The target is a DUF600 domain-containing protein from Oceanospirillales, possibly just one domain of it.

Target sequence: MNYSKDELMQCICESMADSLPSNWQSAYMQASISGNELDANFRYTDSETETEKPFQPDNCIAPMNAAKELQALMKAEGNTWNTVTVRITSDGKFEVFTQ

Starting minibinder sequence: QEEEEEEEEEEERFIQQLFLEIDGEERKYKLIIRMDEDKVILRLIDEDGELVDELELPRNAPIAKLVFPIDENGEKFLEIPIKLQ

Co-folded model of the target and the binder:
Amino acid sequence: MNYSKDELMQCICESMADSLPSNWQSAYMQASISGNELDANFRYTDSETETEKPFQPDNCIAPMNAAKELQALMKAEGNTWNTVTVRITSDGKFEVFTQ
Amino acid sequence: QEEEEEEEEEEERFIQQLFLEIDGEERKYKLIIRMDEDKVILRLIDEDGELVDELELPRNAPIAKLVFPIDENGEKFLEIPIKLQ
Repeated sequence: MNYSKDELMQCICESMADSLPSNWQSAYMQASISGNELDANFRYTDSETETEKPFQPDNCIAPMNAAKELQALMKAEGNTWNTVTVRITSDGKFEVFTQ
Repeated sequence: QEEEEEEEEEEERFIQQLFLEIDGEERKYKLIIRMDEDKVILRLIDEDGELVDELELPRNAPIAKLVFPIDENGEKFLEIPIKLQ
């Protein structure tokens, strides 16, 4: 399976968006990869209260696996990181932060 | 006996931090998913490090349902479906 960075990002973003309640304004996945282990956290901002709440994607394996593949692909391009945050907003934009 | 294959871990491990609101409190659990070619194993760990639920399913299972107690007396349970595809 040879997905591009854009395709992997779309998988992550769609996994979050498909699982969010209708009153969301932004959401993110923060994943940390150490060795063969990936640790992920999913949170969103409620559009009515403007407070941050946890959520779980319906299929958590898909976005976490996409993040592992993204790390491997970016490492092969010379960009190594251990932590990624993928953030989406309800207007259809996304941002990626690596560290 | 000429060849020795050193079996390293050939499994994928995923950990999801689960923050659940239970009785007005946010409780943290750790969902550990281990998968290889044949199977997927899900383990749910509470914040004290105790195993509160465990499932082993075929790798192609579409969904897992975790069911675990959320009170001291074991009278209340929470069910969490996890899609595996």

The structures and binding effects described here are a prediction model's best guesses, and none has been measured.

## Mutant 1

Q: Binder F14, in the first strand, packs against target helix residues M64, N65 and K68, and second-strand I33 against I61. Binder E11 grazes target N36, and E12 grazes N65 and K68. What does E11P/E12S/F14D/I33T do?

A: It ranks worse than the parent (the best design so far, here the start), and no reliable binding pose emerges. Losing hydrophobic cover over the helix is a plausible cause, though proline could also disturb the strand.

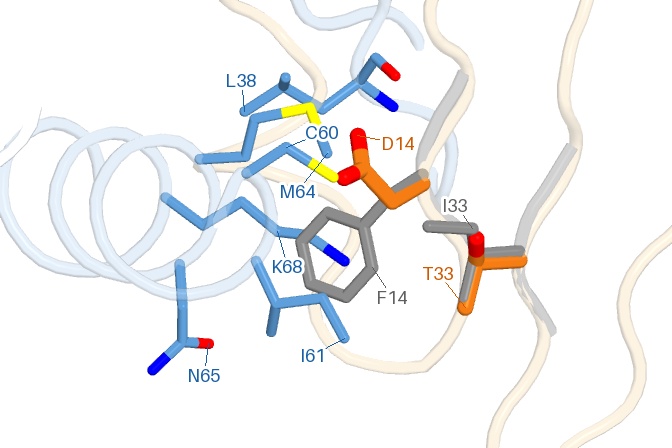
F14D/I33T, overlaid on the parent's pose near target I61, M64, N65 and K68, with old side chains gray, new ones orange and target residues blue. Throughout, dashed lines are the polar contacts of just the one model drawn; some don't hold up in repeat predictions, and the text doesn't count them.

## Mutant 2

Q: What if only the binder's helix contacts at F14 and I33 change, through F14G/I33K?

A: Computed binding goes down, and the model cannot place the binder confidently. Glycine removes the ring and lysine brings charge toward target I61. Either could spoil a hydrophobic patch.

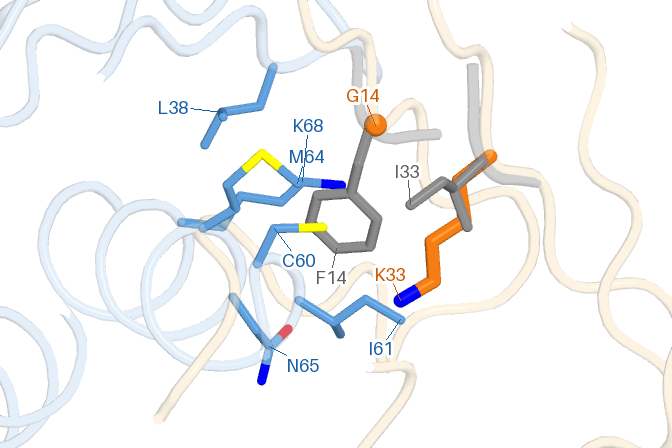
F14G/I33K, overlaid on the parent's pose near target I61, M64, N65 and K68.

## Mutant 3

Q: In the binder's first strand, Q16 rests on target F42 and C60, while Q17 hydrogen-bonds to D39 and pairs its backbone with A40. How does Q16I/Q17Y fare?

A: It ranks about level, so the parent stays. I16 packs on target C60 and M64, and binder F14 gains L38, but Y17 only brushes A40 and Q56. Better hydrophobic packing may offset the lost hydrogen bonds.

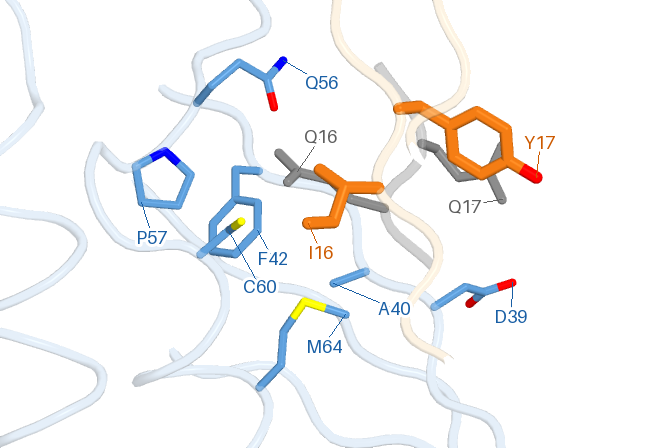
Q16I/Q17Y beside target D39, A40, F42, C60 and M64.

## Mutant 4

Q: Besides those contacts of Q16 and Q17, binder L18 packs on target Q56, and L84, near the chain's end, lightly touches N59 and I61. What follows from Q16D/Q17Y/L18N/L84Y?

A: The mutant is expected to reduce affinity, and its pose is uncertain. Q17Y was tolerated alongside Q16I, so suspicion falls on the other substitutions, particularly an aspartate facing the nonpolar target F42 and C60.

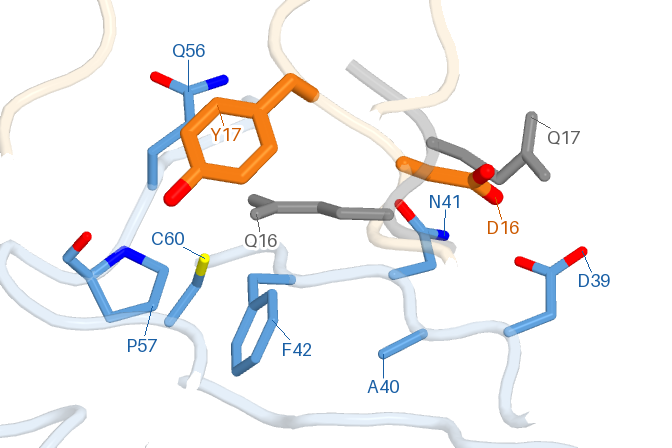
Q16D/Q17Y, overlaid on the parent's pose near target D39, A40, F42 and C60.

## Mutant 5

Q: Binder E50 lies in a loop with no lasting target contact. Does E50N matter?

A: Computed binding is essentially unchanged, and the parent is kept. N50 also stays clear of the target, which probably explains why the lost charge makes little difference.

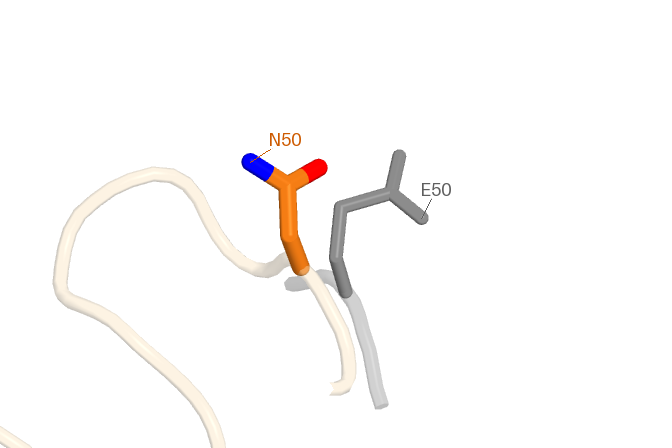
E50N, with no target residue close enough to draw.

## Mutant 6

Q: K83, in the binder's sixth strand, packs on target loop residues D58 and N59 and forms a backbone hydrogen bond with D58. What happens when K83D reverses its charge?

A: The ranking hardly moves, and K83 stays. D83 makes the same contacts, suggesting that the backbone matters more here than the charge.

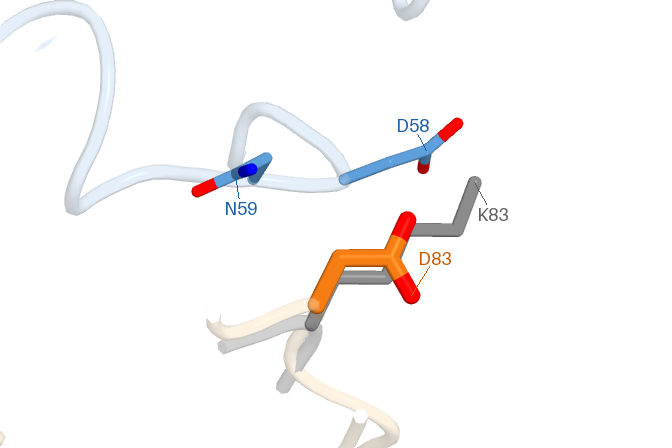
K83D beside target D58 and N59.

## Mutant 7

Q: Binder Q17 both packs against and hydrogen-bonds to D39 on the target's strand. What is the effect of Q17H alone?

A: Q17H is expected to enhance affinity and becomes the parent. Histidine keeps a hydrogen bond to D39 and now packs on target N41. Its compact polar ring seems well suited to these polar neighbors.

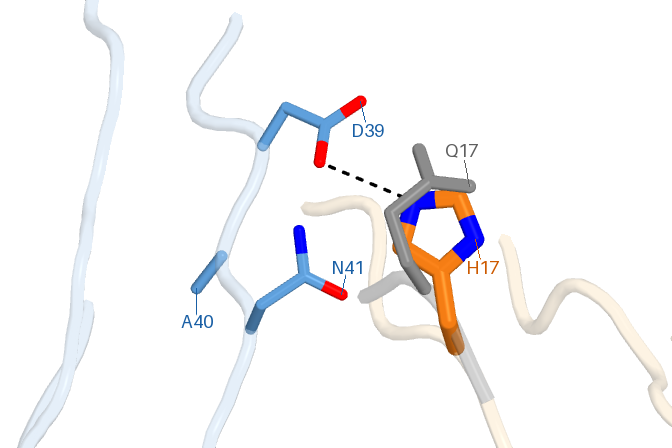
Q17H beside target D39, A40 and N41.

## Mutant 8

Q: Binder R13 now pairs its backbone with target N36 and L38 and forms a salt bridge with E37. F14 covers target I61, M64, N65 and K68, L18 meets Q56, and K83 meets D58 and N59. How does R13K/F14S/L18I/K83Q compare?

A: It ranks worse, with no dependable pose. R13K and L18I are conservative, and position 83 has tolerated a charge reversal, so shrinking F14 to a polar serine is the likeliest cause.

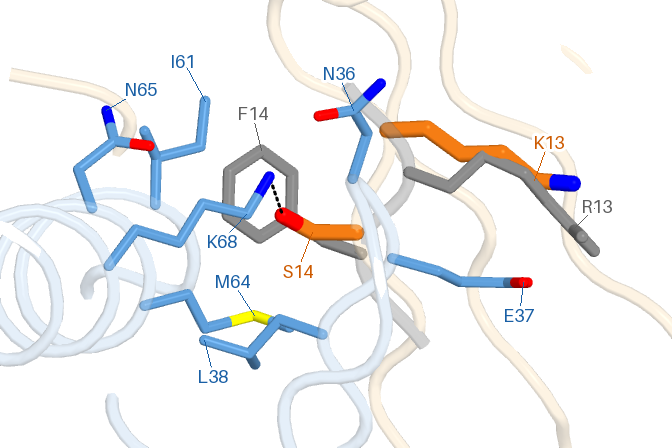
R13K/F14S near target E37, L38, I61, M64 and N65.

## Mutant 9

Q: Binder F14 spans the target helix, and F19, farther along the strand, packs on target P54. What does F14V/F19Y bring?

A: Computed binding drops. Y19 still meets P54, but V14 reaches only M64, and binder Q16 loses target F42. Valine is hydrophobic but probably too short to stand in for the ring.

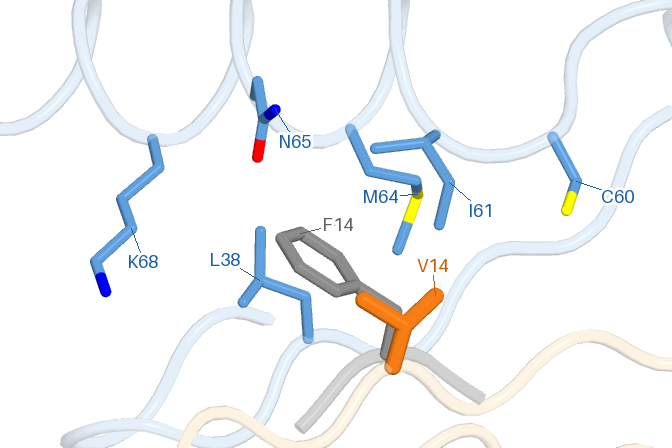
F14V near target I61, M64, N65 and K68.

## Mutant 10

Q: Binder loop residue E10 packs on target N36, E12 forms a salt bridge with K68, F14 lies on the helix, and L84 skims N59 and I61. How does E10R/E12S/F14L/L84W rank?

A: It ranks worse, and the model settles on no convincing pose. The lost salt bridge, the missing ring at 14 or the bulky tryptophan could each contribute.

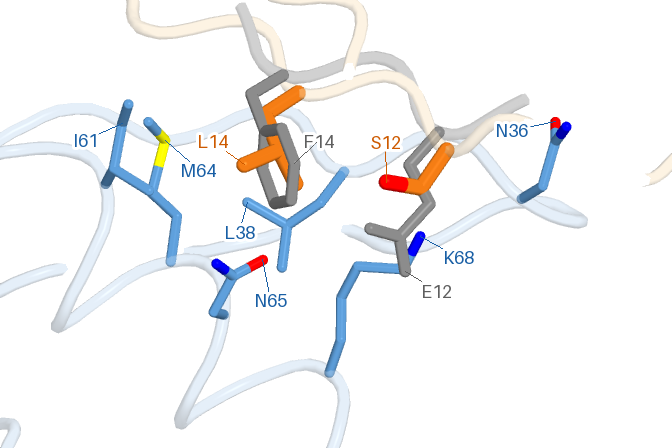
F14L/E12S near target N36, M64, N65 and K68.

## Mutant 11

Q: At opposite ends of the binder's contacting stretch of first strand, E12 pairs with the charge of target K68 and F19 rests on P54. What comes of E12K/F19E?

A: Computed binding goes up, and both substitutions enter the parent. K12 packs on target N36 and hydrogen-bonds to N65, E19 still touches P54, and binder F14 trades K68 for L38. The new contacts may outweigh the salt bridge, though neither substitution is tested alone.

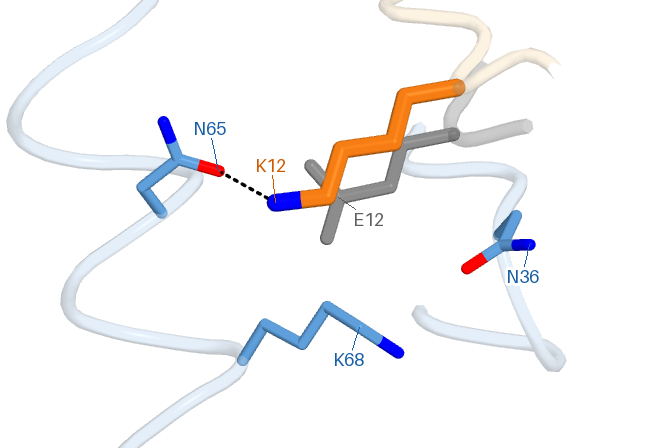
E12K near target N36, N65 and K68.

## Mutant 12

Q: Binder K12 reaches target N36 and N65, while K83 lies along D58 and N59. Where does K12S/K83L leave the design?

A: It is expected to reduce affinity. L83 preserves the old contacts, whereas S12 gives up N36 and N65 for a hydrogen bond to target K68. That points toward the shorter side chain at 12, although leucine may also suit the polar loop poorly.

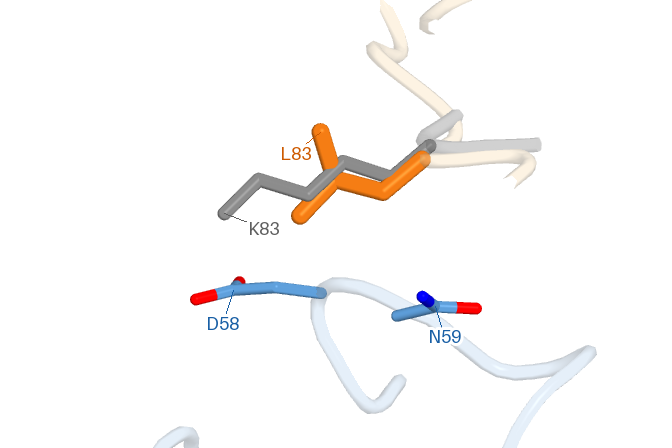
K83L beside target D58 and N59.

## Mutant 13

Q: Binder K83 still packs on target D58 and N59. What does K83E do on its own?

A: It ranks much like the parent, which is retained. E83 puts a negative charge close to D58 but keeps the packing and backbone hydrogen bond. As with K83D, charge appears to count for little here.

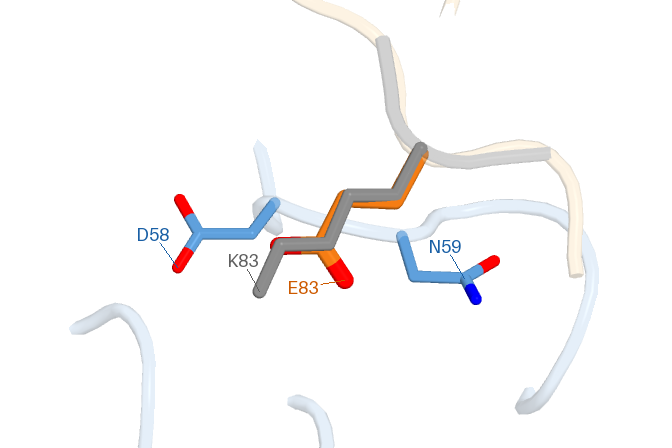
K83E beside target D58 and N59.

## Mutant 14

Q: Binder Q16 touches target F42 and C60, and L18 touches Q56. Binder E21 and I32, in the first and second strands, have no consistent target contact. How does Q16V/L18I/E21D/I32V perform?

A: It ranks better, and all four substitutions are carried forward. V16 keeps F42 and C60 and adds target M64, I18 stays on Q56, and D21 and V32 remain off the interface. Valine plausibly fits the nonpolar site, and branched residues like valine and isoleucine favor strands, but the credit cannot be divided.

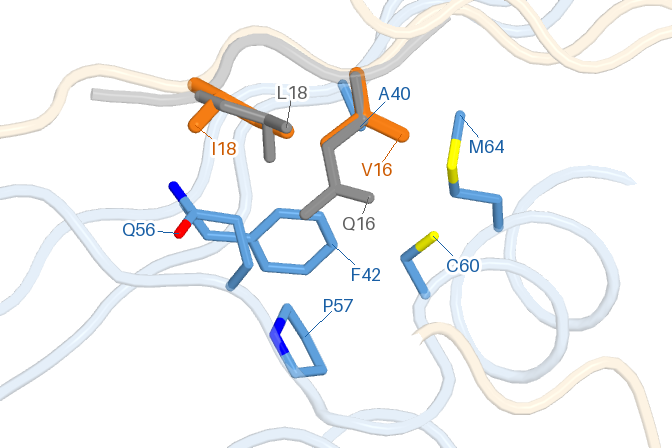
Q16V/L18I near target F42, Q56, C60 and M64.

## Mutant 15

Q: Binder V16 sits against target F42, C60 and M64, and K12 contacts N36 and N65. What is the result of K12E/V16R?

A: Computed binding goes down. E12 restores the K68 salt bridge, and R16 keeps valine's partners while adding target P57 and hydrogen bonds to Q56 and the C60 backbone. However, binder H17 loses its backbone bond to A40, I18 leaves Q56, and K83 switches its backbone bond from D58 to C60. The long arginine may push its neighbors out of position, and losing K12 may also cost something.

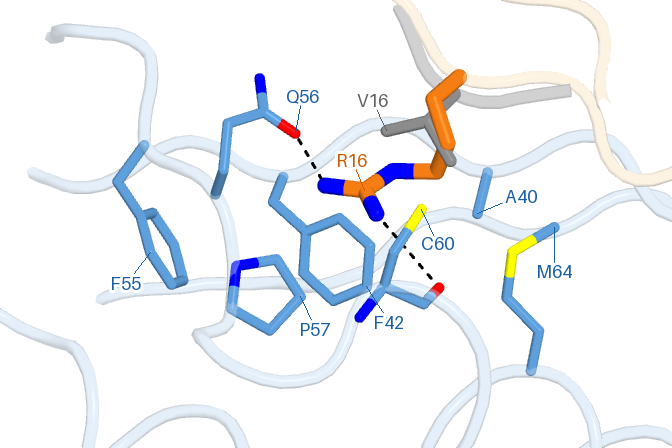
V16R near target F42, Q56, P57, C60 and M64.

## Mutant 16

Q: Binder R13 forms a salt bridge with target E37, and F14 packs on L38, I61, M64 and N65. How does R13E/F14L turn out?

A: This pair ranks worse. E13 keeps the backbone pairing but sets a like charge beside E37, L14 misses N65, and binder K12 slips off N36. Repulsion and thinner packing are both reasonable explanations.

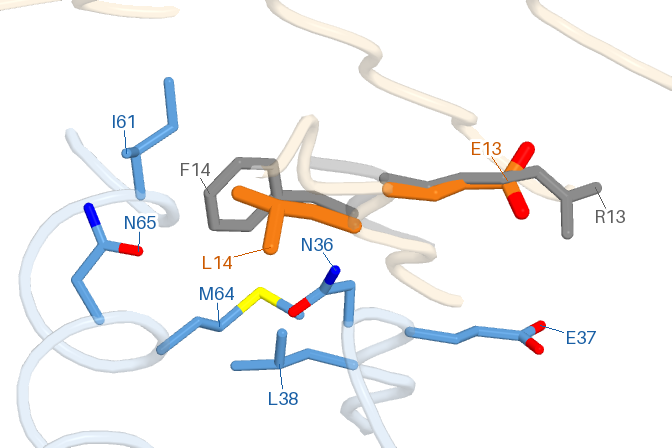
R13E/F14L near target E37, L38, I61, M64 and N65.

## Mutant 17

Q: Binder D36, in a loop, and D53, in the fourth strand, make no regular contact with the target. What does D36Y/D53S change?

A: It is expected to enhance affinity and becomes the parent. Neither new residue settles against the target. Elsewhere, binder K12 gains packing on target L38 and R13 loses its salt bridge to E37. These contacts do not clearly explain the gain.

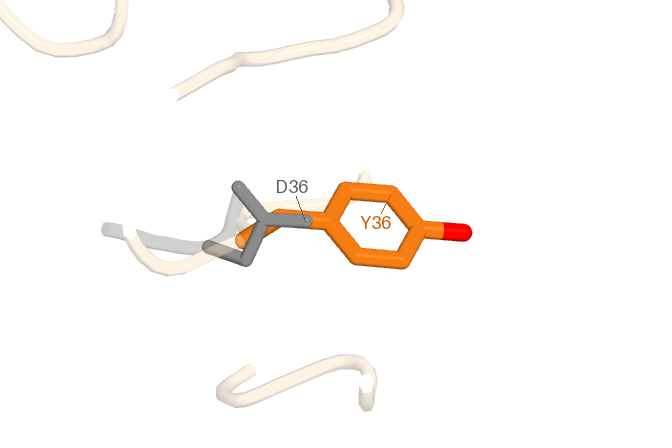
D36Y, with no target residue close enough to draw.

## Mutant 18

Q: Binder loop residues D38 and N73 also lack stable target contacts. What about D38R/N73D?

A: Computed binding holds about steady, so the parent stands. Both new side chains stay off the interface, where their charges presumably matter little.

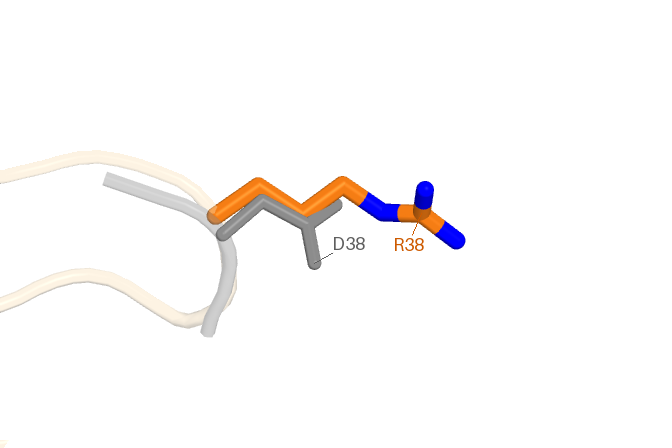
D38R, with no target residue close enough to draw.

## The final design

The best design is mutant 17, which carries E12K/Q16V/Q17H/L18I/F19E/E21D/I32V/D36Y/D53S. It ranks far better than the start, and its interface is predicted with confidence.

Final sequence: QEEEEEEEEEEKRFIVHIELDIDGEERKYKLVIRMYEDKVILRLIDEDGELVSELELPRNAPIAKLVFPIDENGEKFLEIPIKLQ

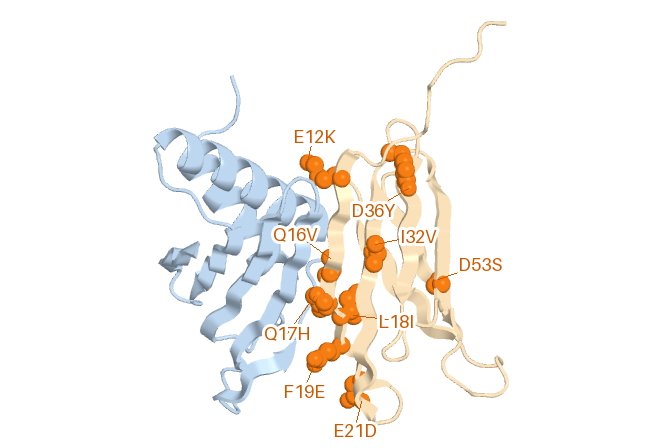
The final complex, with the target pale blue, the binder pale orange and side chains that differ from the start as orange spheres.

## What this target wants

The predictions favor a binder strand that pairs with the target's own, through backbone hydrogen bonds from binder R13, I15 and H17 to target N36, L38 and A40. Binder K83 and Q85 add backbone bonds at the target's D58 and N59 loop.

Hydrophobic side chains cover the adjoining surface: binder F14 on target L38, I61, M64 and N65, a compact V16 on F42, C60 and M64, and I33 on I61. Every mutant replacing F14 ranks worse, though each carries other substitutions too.

Around this core, the predictions favor histidine at binder position 17, bonding to target D39, and lysine at 12, reaching N65. Isoleucine at 18 and glutamate at 19 are accepted against target Q56 and P54, and position 83 tolerates either charge.

The changes to avoid, all inferred from combined substitutions, are a smaller residue at binder position 14, a charged one at 16, a polar one at 33, and an acidic one at 13 beside target E37.